The target is an Asn/Gln amidotransferase domain-containing protein from a Bacteria candidate phylum: MYKRQLLKSKDVQGEDFLITPENFAELINLIEQGKISSAAAKEVLREMFSKGADPSHIIEEKGLTQVSNAKDLDKIVEKVISDNKDAVEDIRKGKTTVIKFLVGKVMAESKGQANPQVAEKLLSEKLSN
The starting binder is a nanobody, and residues are numbered sequentially along each chain: QVQLVESGGGVVQAGGSLRLSCAASGSSFRLLVVAWYRQAPGNVRRLVAAINLEDGITNYEDSVRGRFTISRDNAENTVSLQMNSLKPEDTAIYYCNVLVEDLATGRLRHSWGQGTQVTVSS

Here is the predicted structure of the unmutated complex.
């Protein structure tokens, strides 16, 4: 059998590019671990059906990874605090609703990849003086 | 939480047809994907057909393409697999697998049916 014929079969229906129980389980695990949002998971599903690629390839290709670990966000959050000293002062004066403005800055700095609940928690902890 | 009822399996002569159904029930969920898998003795579970219920796009294993059709029934949360021109090689336990969204939390979950035997005699 020619290598071209095998590549044609693999490109359309190869195990690497088919929807499999393992691919569905991988997608679910990524959501449960907080690595992608439910909205991103629906986009991954569309790509799996149309292209047959596995979830990890689609997520990397489209930049859909959610950053949920406080350690990974720490550098970004500190930059946001440093860049927005007026908002920080307002929070320390008791304007706690301003923290959502800073969460928005973290989302912008992380290009939408930050988990907003983790970002808010980390901001609250760093500014609680 | 989500309960699955599979039906439609049985014994059929080669060249015959069967229609499998997978009905999901429960509260506060949206059905996103339904997939049929099959497992012959000594083999791994393999995808047969799947449908993404958000956009209606389907996917089929090569060996069943043109013979099997996955479709949503008029009944909400029911998906059927019409199996035509059955061959002895189609003999397997067929499993429904569903991906659902919990409308209260937005979380995705998947569940397996208990399986239904399809036997195609020559």
């Amino acid at each position: 059998m020619y290598k071209r014929q095998l590549l044609k079969s693999k490109d359309v229906q190869g195990e690497d590019f088919l929807i499999t129980p393992e691919n569905f389980a991988e997608l679910i695990n990524l959501i449960e671990q907080g690595k992608i949002s439910s909205a991103a998971a629906k986009e991954v599903l569309r790509e799996m059906f149309s292209k047959g690629a596995d979830p990890s390839h689609i997520i990397e290709e489209k930049g859909l990874t959610q950053v949920s670990n406080a350690k990974d966000l720490d550098k970004i959050v500190e930059k946001v605090i440093s860049d927005n000293k007026d908002a920080v002062e307002d929070i320390r004066k008791g304007k706690t609703t301003v923290i959502k403005f800073l969460v928005g800055k973290v989302m912008a700095e992380s290009k939408g990849q930050a988990n907003p609940q983790v970002a808010e928690k980390l901001l609250s902890e760093k500014l609680s003086n | 939480q989500v309960q699955l009822v599979e039906s439609g399996g049985g014994v059929v002569q080669a060249g015959g047809s069967l229609r499998l159904s997978c009905a999901a029930s429960g509260s506060s969920f949206r059905l996103l994907v339904v997939a049929w898998y099959r497992q012959a003795p000594g083999n791994v579970r393999r995808l047969v057909a799947a449908i993404n219920l958000e956009d209606g796009i389907t996917n089929y294993e090569d060996s069943v393409r043109g013979r099997f059709t996955i479709s949503r029934d008029n009944a909400e949360n029911t998906v059927s697999l019409q199996m035509n021109s059955l061959k002895p090689e189609d003999t397997a336990i067929y499993y429904c697998n569903v991906l659902v969204e919990d409308l209260a939390t937005g979380r995705l979950r998947h569940s397996w049916g208990q399986g239904t035997q399809v036997t195609v005699s020559s």
All structures and outcomes here are computed, so a change in binding is a prediction, not a measurement.

Problem: What happens if V33L, D55F and E101R go in together? V33, in CDR1, rests against the target's F24, L45 and F49. D55, in CDR2, only grazes the target's R46, and E101, in CDR3, forms a salt bridge with the target's K42.

Solution: The candidate ranks lower, and the starting design remains the current lead. The model finds no reliable placement for the variant, so its new contacts are unknown. E101R is a plausible contributor, since it puts a positive charge where a negative one had been paired with K42.

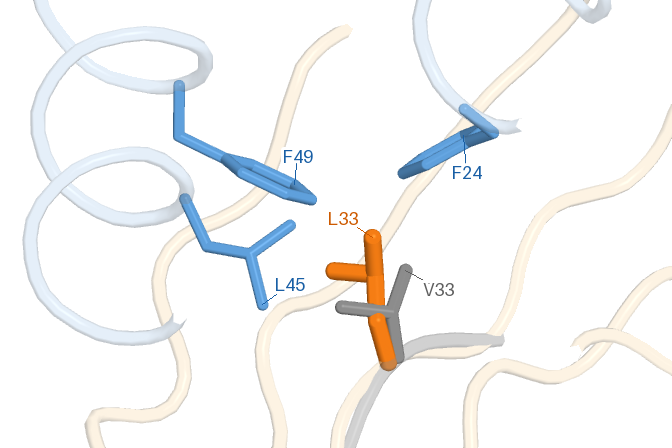
Close-up of V33L near the target's F24, L45 and F49 (blue), with the old side chain in gray and the new one in orange, laid onto the earlier design's pose. In every panel, a dashed line is a polar contact in that particular model; the discussion ignores those that don't recur across predictions.

Problem: Can A35V, I57Y and R109N improve the fit? A35 (CDR1) lightly meets the target's F24, I57 (CDR2) lies against F49, and R109 (CDR3) makes slight contact with I28.

Solution: Predicted binding is essentially unchanged, so the swaps are not carried forward. V35 now sits more firmly against F24, Y57 keeps its contact with F49, and N109 still only brushes I28. The near-identical contacts are consistent with the flat result.

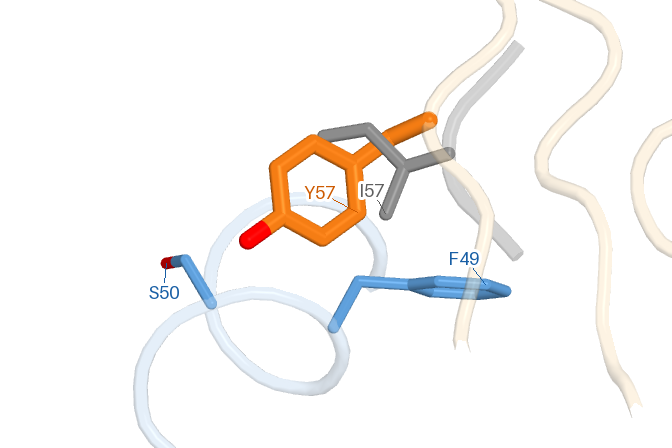
Close-up of I57Y beside the target's F49 and S50.

Problem: How does the interface respond to T58S, N59D and L108R? T58 (CDR2) has no steady contact with the target. N59, also in CDR2, touches the target's I19, while L108 (CDR3) is in contact with I31.

Solution: This combination is disfavored by the calculation, and the current lead stays. Again the variant has no trustworthy pose. One likely factor is L108R, which replaces a greasy side chain with a charged one beside the greasy I31.

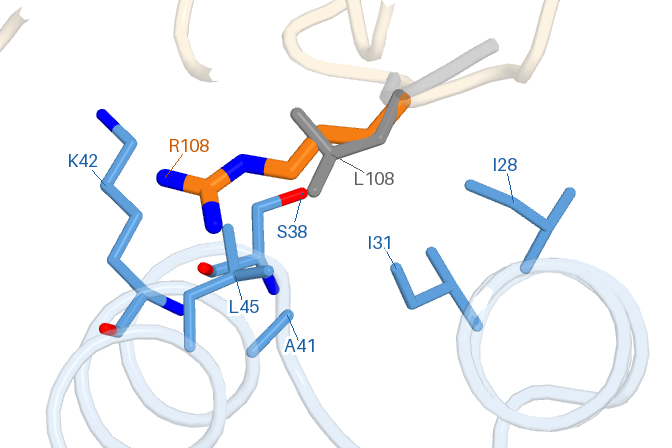
Close-up of L108R among the target's I28, I31, S38, A41, K42 and L45, laid onto the earlier design's pose.

Problem: What if position 108 takes a negative charge instead? This candidate combines L108E with L32K and G106S. L32 (CDR1) sits at the edge of the target's K42, the backbone of G106 (CDR3) hydrogen-bonds to S38, and L108 lies on I31.

Solution: The trio is predicted to be deleterious, and the lead is unchanged. The model cannot place it with confidence. Here too a charge takes over from leucine at 108, which probably suits I31 poorly, although the other two swaps may matter as much.

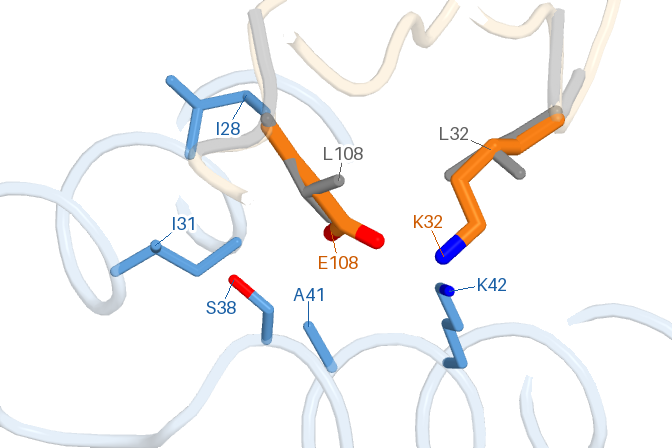
Close-up of L108E and L32K near the target's I28, I31, S38, A41 and K42, laid onto the earlier design's pose.

Problem: Do L32R, V33L and T58S work as a set? L32 lightly touches the target's K42, V33 is nestled against F24, L45 and F49, and T58 makes no lasting contact.

Solution: The set is expected to reduce affinity, so the current lead holds. No dependable pose emerges to show the new contacts. L32R brings a positive charge towards K42, which is also positive, and repulsion between them may contribute.

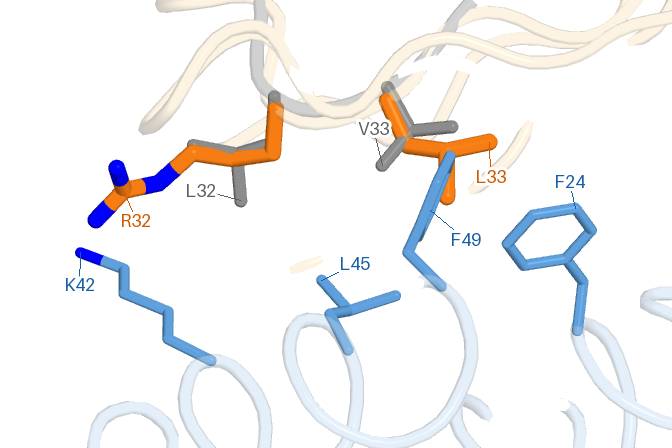
Close-up of V33L and L32R near the target's F24, K42, L45 and F49, laid onto the earlier design's pose.

Problem: What do longer or larger side chains offer in D55E, N59K and L99F? D55 barely reaches the target's R46, N59 touches I19, and L99 (CDR3) fits against I28 and L45.

Solution: The calculation is neutral on this candidate, and the lead stays as it was. The contacts do change: E55 forms a salt bridge with R46, K59 hydrogen-bonds to the backbone of F49, and F99 spreads over F24, L27, I28 and L45. Why these additions bring no predicted gain is not clear from the contacts.

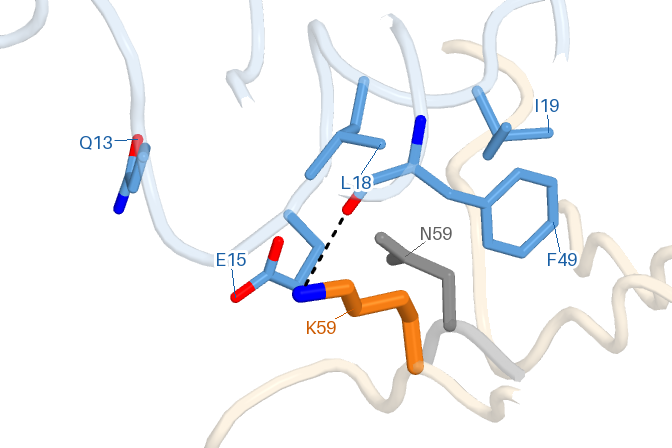
Close-up of N59K near the target's Q13, E15, L18, I19 and F49.

Problem: What follows from R30S, N52L and N59R? R30 (CDR1) places a positive charge close to the target's K42, N52 (CDR2) rests on F49, and N59 sits against I19.

Solution: Predicted binding is greatly improved, and all three swaps are carried into a new current lead. S30 no longer touches the target. L52 covers L45, R46 and F49, while R59 hydrogen-bonds to the backbone of F49 and lies along its side chain. D55 now pairs with R46, although G106 loses its backbone hydrogen bond to S38. Trading polar N52 for greasy leucine beside L45 and F49 probably helps, but the swaps were not separated.

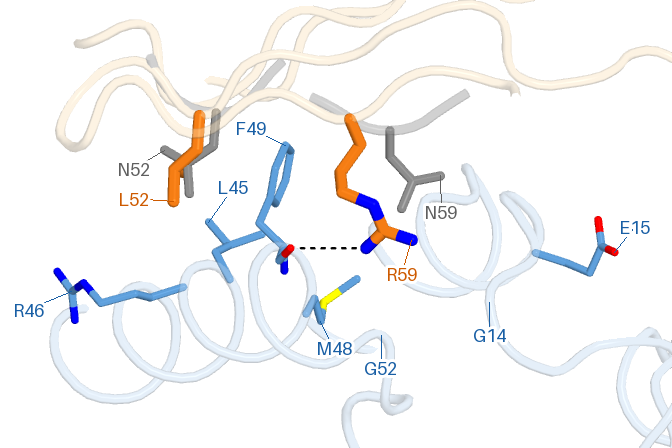
Close-up of N59R and N52L near the target's G14, E15, L45, R46, M48, F49 and G52.

Problem: Can the negative charge move from position 55 to position 50? The swaps are A50D, D55G and R109K. In the current lead, A50 (CDR2) touches the target's F49, D55 forms a salt bridge with R46, and R109 skims I28.

Solution: The candidate ranks far lower, and the lead is kept. D50 does pair with R46 and hydrogen-bonds to S50, but G55 and K109 have no steady contact. The whole pose shifts, and L32 loses L45 while Y37 loses P21 and its hydrogen bond to the backbone of I19. Those losses may outweigh the relocated charge pair.

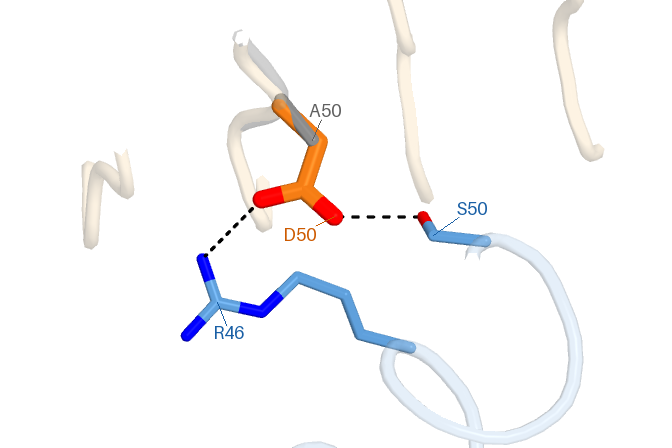
Close-up of A50D near the target's R46 and S50, with the old binder laid onto the new pose.

Problem: How much aromatic bulk can CDR2 take? A50F, L52Y and I57F are tried together. On the target, A50 and I57 both touch F49, and L52 spans L45, R46 and F49.

Solution: This is strongly disfavored by the calculation, and the current lead remains. The model gives no convincing placement. Crowding is a reasonable suspicion, because A50F puts a large ring where a very small side chain had been in contact.

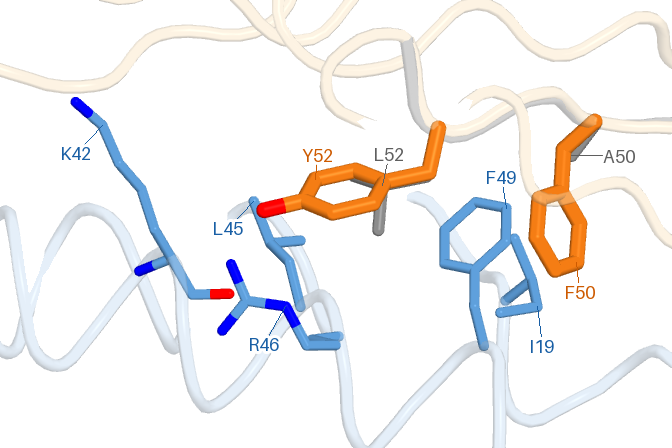
Close-up of L52Y and A50F near the target's I19, K42, L45, R46 and F49, laid onto the earlier design's pose.

Problem: What do L32R, A50G and R109F do to the current lead? L32 now rests on the target's L45, A50 on F49, and R109 only just meets I28.

Solution: The predicted effect is severely deleterious, and nothing is carried forward. This time there is a pose to inspect. R32 sits near K42, G50 has only a faint contact with F49, and F109 gains little at I28. Elsewhere, L99 loses F24 and E101 loses its salt bridge with K42. Placing like charges together at R32 and K42 probably hurts.

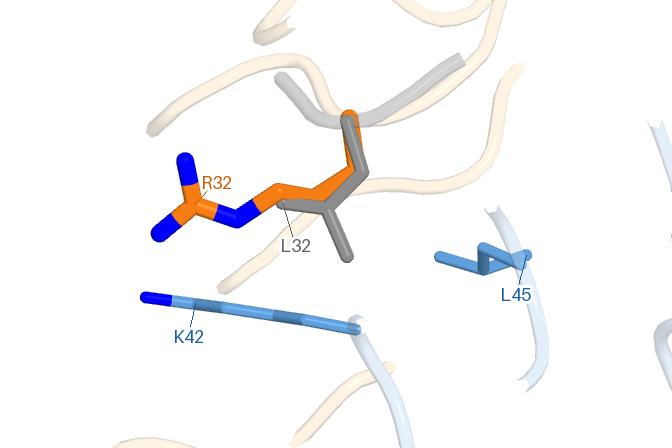
Close-up of L32R near the target's K42 and L45.

Problem: Is one greasy side chain as good as another at position 52? L52I is paired with R107F. L52 covers the target's L45, R46 and F49, and R107 (CDR3) holds a salt bridge with E32.

Solution: The pair is expected to reduce affinity by a wide margin, leaving the lead in place. With no reliable pose for I52 or F107, the contacts cannot say which swap matters more, or why.

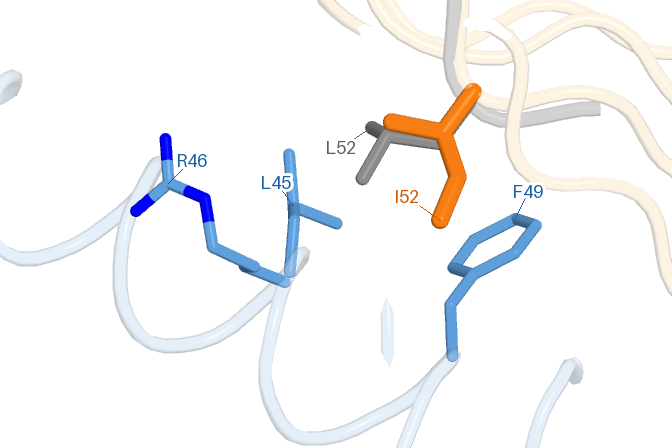
Close-up of L52I near the target's L45, R46 and F49, laid onto the earlier design's pose.

Problem: What do V33P, L52F and D55L bring? V33 lies against the target's F24, L45 and F49, L52 against L45, R46 and F49, and D55 is paired with R46.

Solution: Predicted binding falls sharply, and the current lead stands. The variant again lacks a credible placement. Proline is a likely contributor, as its rigid ring limits the shapes the CDR1 backbone can adopt.

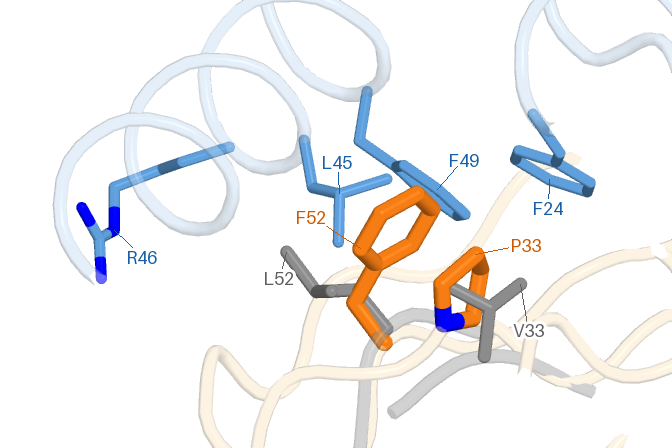
Close-up of L52F and V33P near the target's F24, L45, R46 and F49, laid onto the earlier design's pose.

Problem: Can tyrosine replace L52 in different company? L52Y comes with G106I and R109W. L52 touches the target's L45, R46 and F49, G106 lightly meets I31 and S38, and R109 grazes I28.

Solution: The candidate ranks lower, so the lead does not change. Yet Y52 keeps its neighbors and adds a hydrogen bond to the backbone of K42, and E101 gains one to S38. I106 and W109 touch little more than their predecessors did. The contacts do not explain the drop.

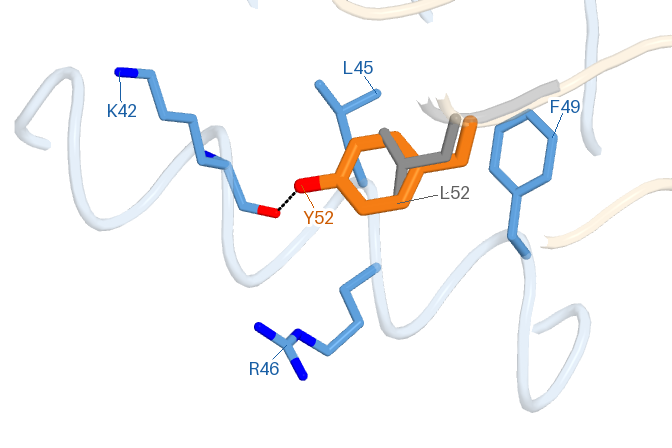
Close-up of L52Y near the target's K42, L45, R46 and F49.

Problem: What if CDR3 takes L108F and H110N? L108 rests on the target's I31, and H110 on P21 and I28.

Solution: The pair is favored by the calculation, and both swaps join the current lead. F108 keeps I31 and reaches A41 as well, while N110 leaves P21 and I28 for F24. The larger, still greasy side chain at 108 probably suits this surface, though the share owed to H110N is unknown.

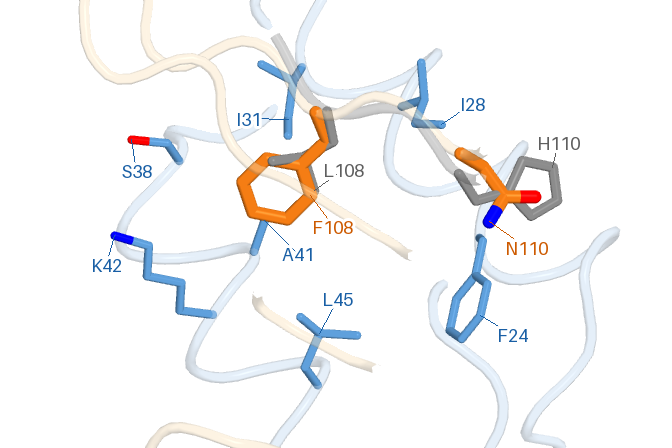
Close-up of L108F and H110N near the target's F24, I28, I31, S38, A41, K42 and L45.

Problem: Can the interface do without two of its charged side chains? The swaps are D55N, I57T and R107G. D55 is paired with the target's R46, R107 with E32, and I57 touches F49.

Solution: The trio is predicted to be beneficial and becomes the new current lead. N55 has no steady contact, G107 just reaches I31, and T57 still meets F49. Meanwhile, E54 (CDR2) moves onto R46 and F108 onto L45. These new contacts may make up for the lost salt bridges.

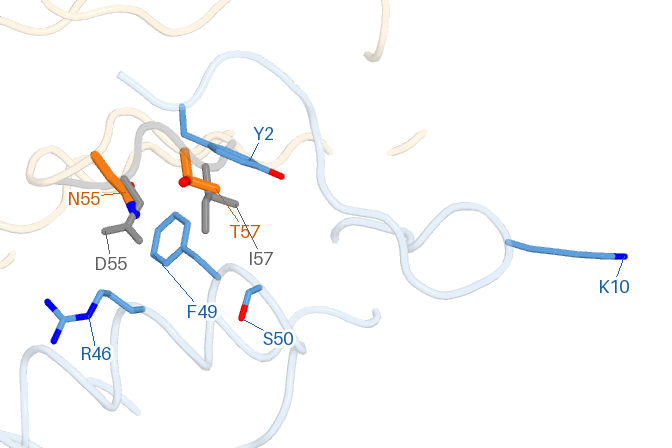
Close-up of I57T and D55N near the target's Y2, K10, R46, F49 and S50.

Problem: How do L52P, L99I and E101D fare? L52 lies over the target's L45, R46 and F49, L99 meets F24, I28 and L45, and E101 is bound to K42 by a salt bridge.

Solution: Affinity is expected to drop heavily, and the lead is retained. No solid pose is available. E101D keeps the negative charge but on a shorter side chain, which may reach K42 less well. L52P and L99I could be equally responsible.

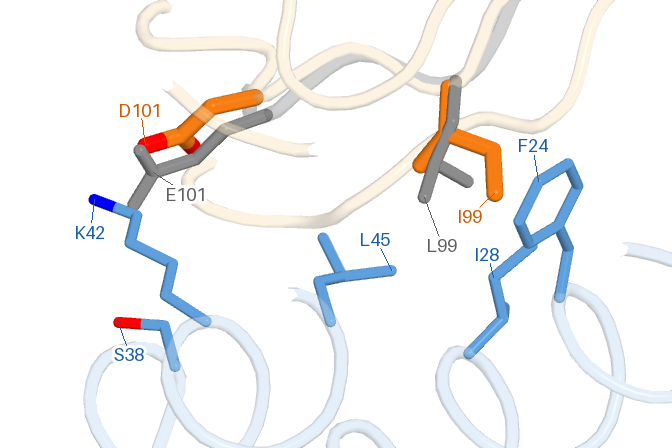
Close-up of L99I and E101D near the target's F24, I28, S38, K42 and L45, laid onto the earlier design's pose.

Problem: Is there more to gain from N55G, T58Y and N97F? N55 and T58 have no steady contact with the target, and N97 (CDR3) makes only light contact with F24.

Solution: The candidate is predicted to be neutral, and the current lead stays. F97 settles against F24, but G55 and Y58 still touch nothing consistently. L47 gains I19 and N110 gains I28, while A50 loses I19. These modest shifts may roughly cancel out.

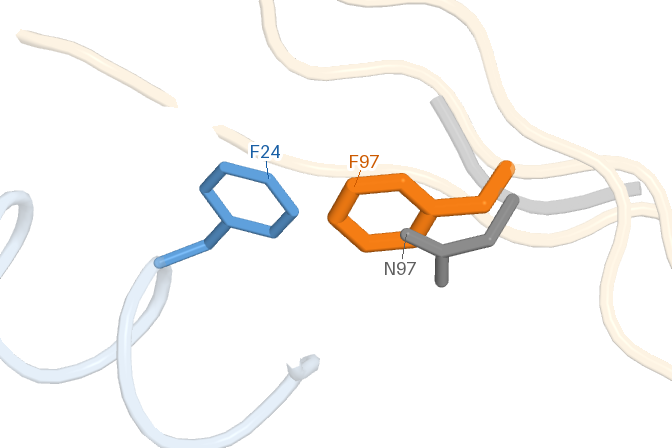
Close-up of N97F beside the target's F24.

The best design overall is therefore the lead that carries R30S, N52L, N59R, L108F, H110N, D55N, I57T and R107G. It ranks far above the start, with a predicted interface of moderate confidence: QVQLVESGGGVVQAGGSLRLSCAASGSSFSLLVVAWYRQAPGNVRRLVAAILLENGTTRYEDSVRGRFTISRDNAENTVSLQMNSLKPEDTAIYYCNVLVEDLATGGFRNSWGQGTQVTVSS

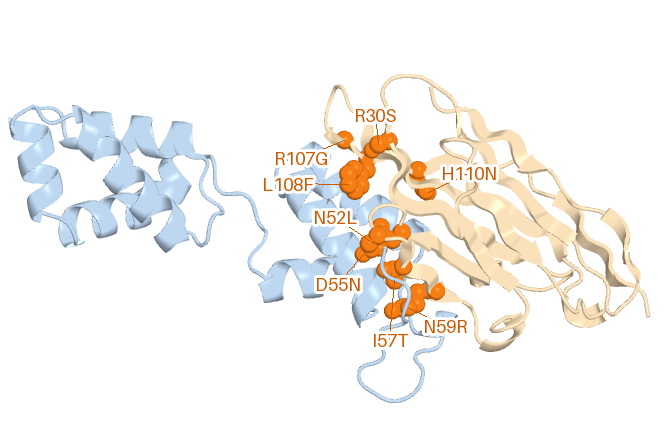
The whole final complex, with the target in pale blue, the binder in pale orange, and side chains that differ from the start as orange spheres.

What does this target want from a binder? The predictions favor greasy side chains over its greasy surface: V33 and L99 around F24 and L45, L52 across L45 and F49, and F108 against I31, A41 and L45. Position 52 looks particular, since every set that replaced its leucine with Y, I, F or P ranked lower. A50 also seems best left small but not reduced to glycine, as the sets with D, F or G there all fell far behind.

Charge appears to matter by location. A negative side chain at 101 suits K42, and E54 can pair with R46. R59 fits along F49 and hydrogen-bonds to its backbone; lysine there came in a neutral set and aspartate in a poorer one. The salt bridges from D55 and R107 seem dispensable, at least when lost together with I57T.

The predictions advise against a positive charge at 32, near K42, against R or E at 108, and against proline at 33 or 52. They also show that an added contact does not guarantee a better rank. Every trial combined several swaps, so these are leanings for each position, not isolated effects.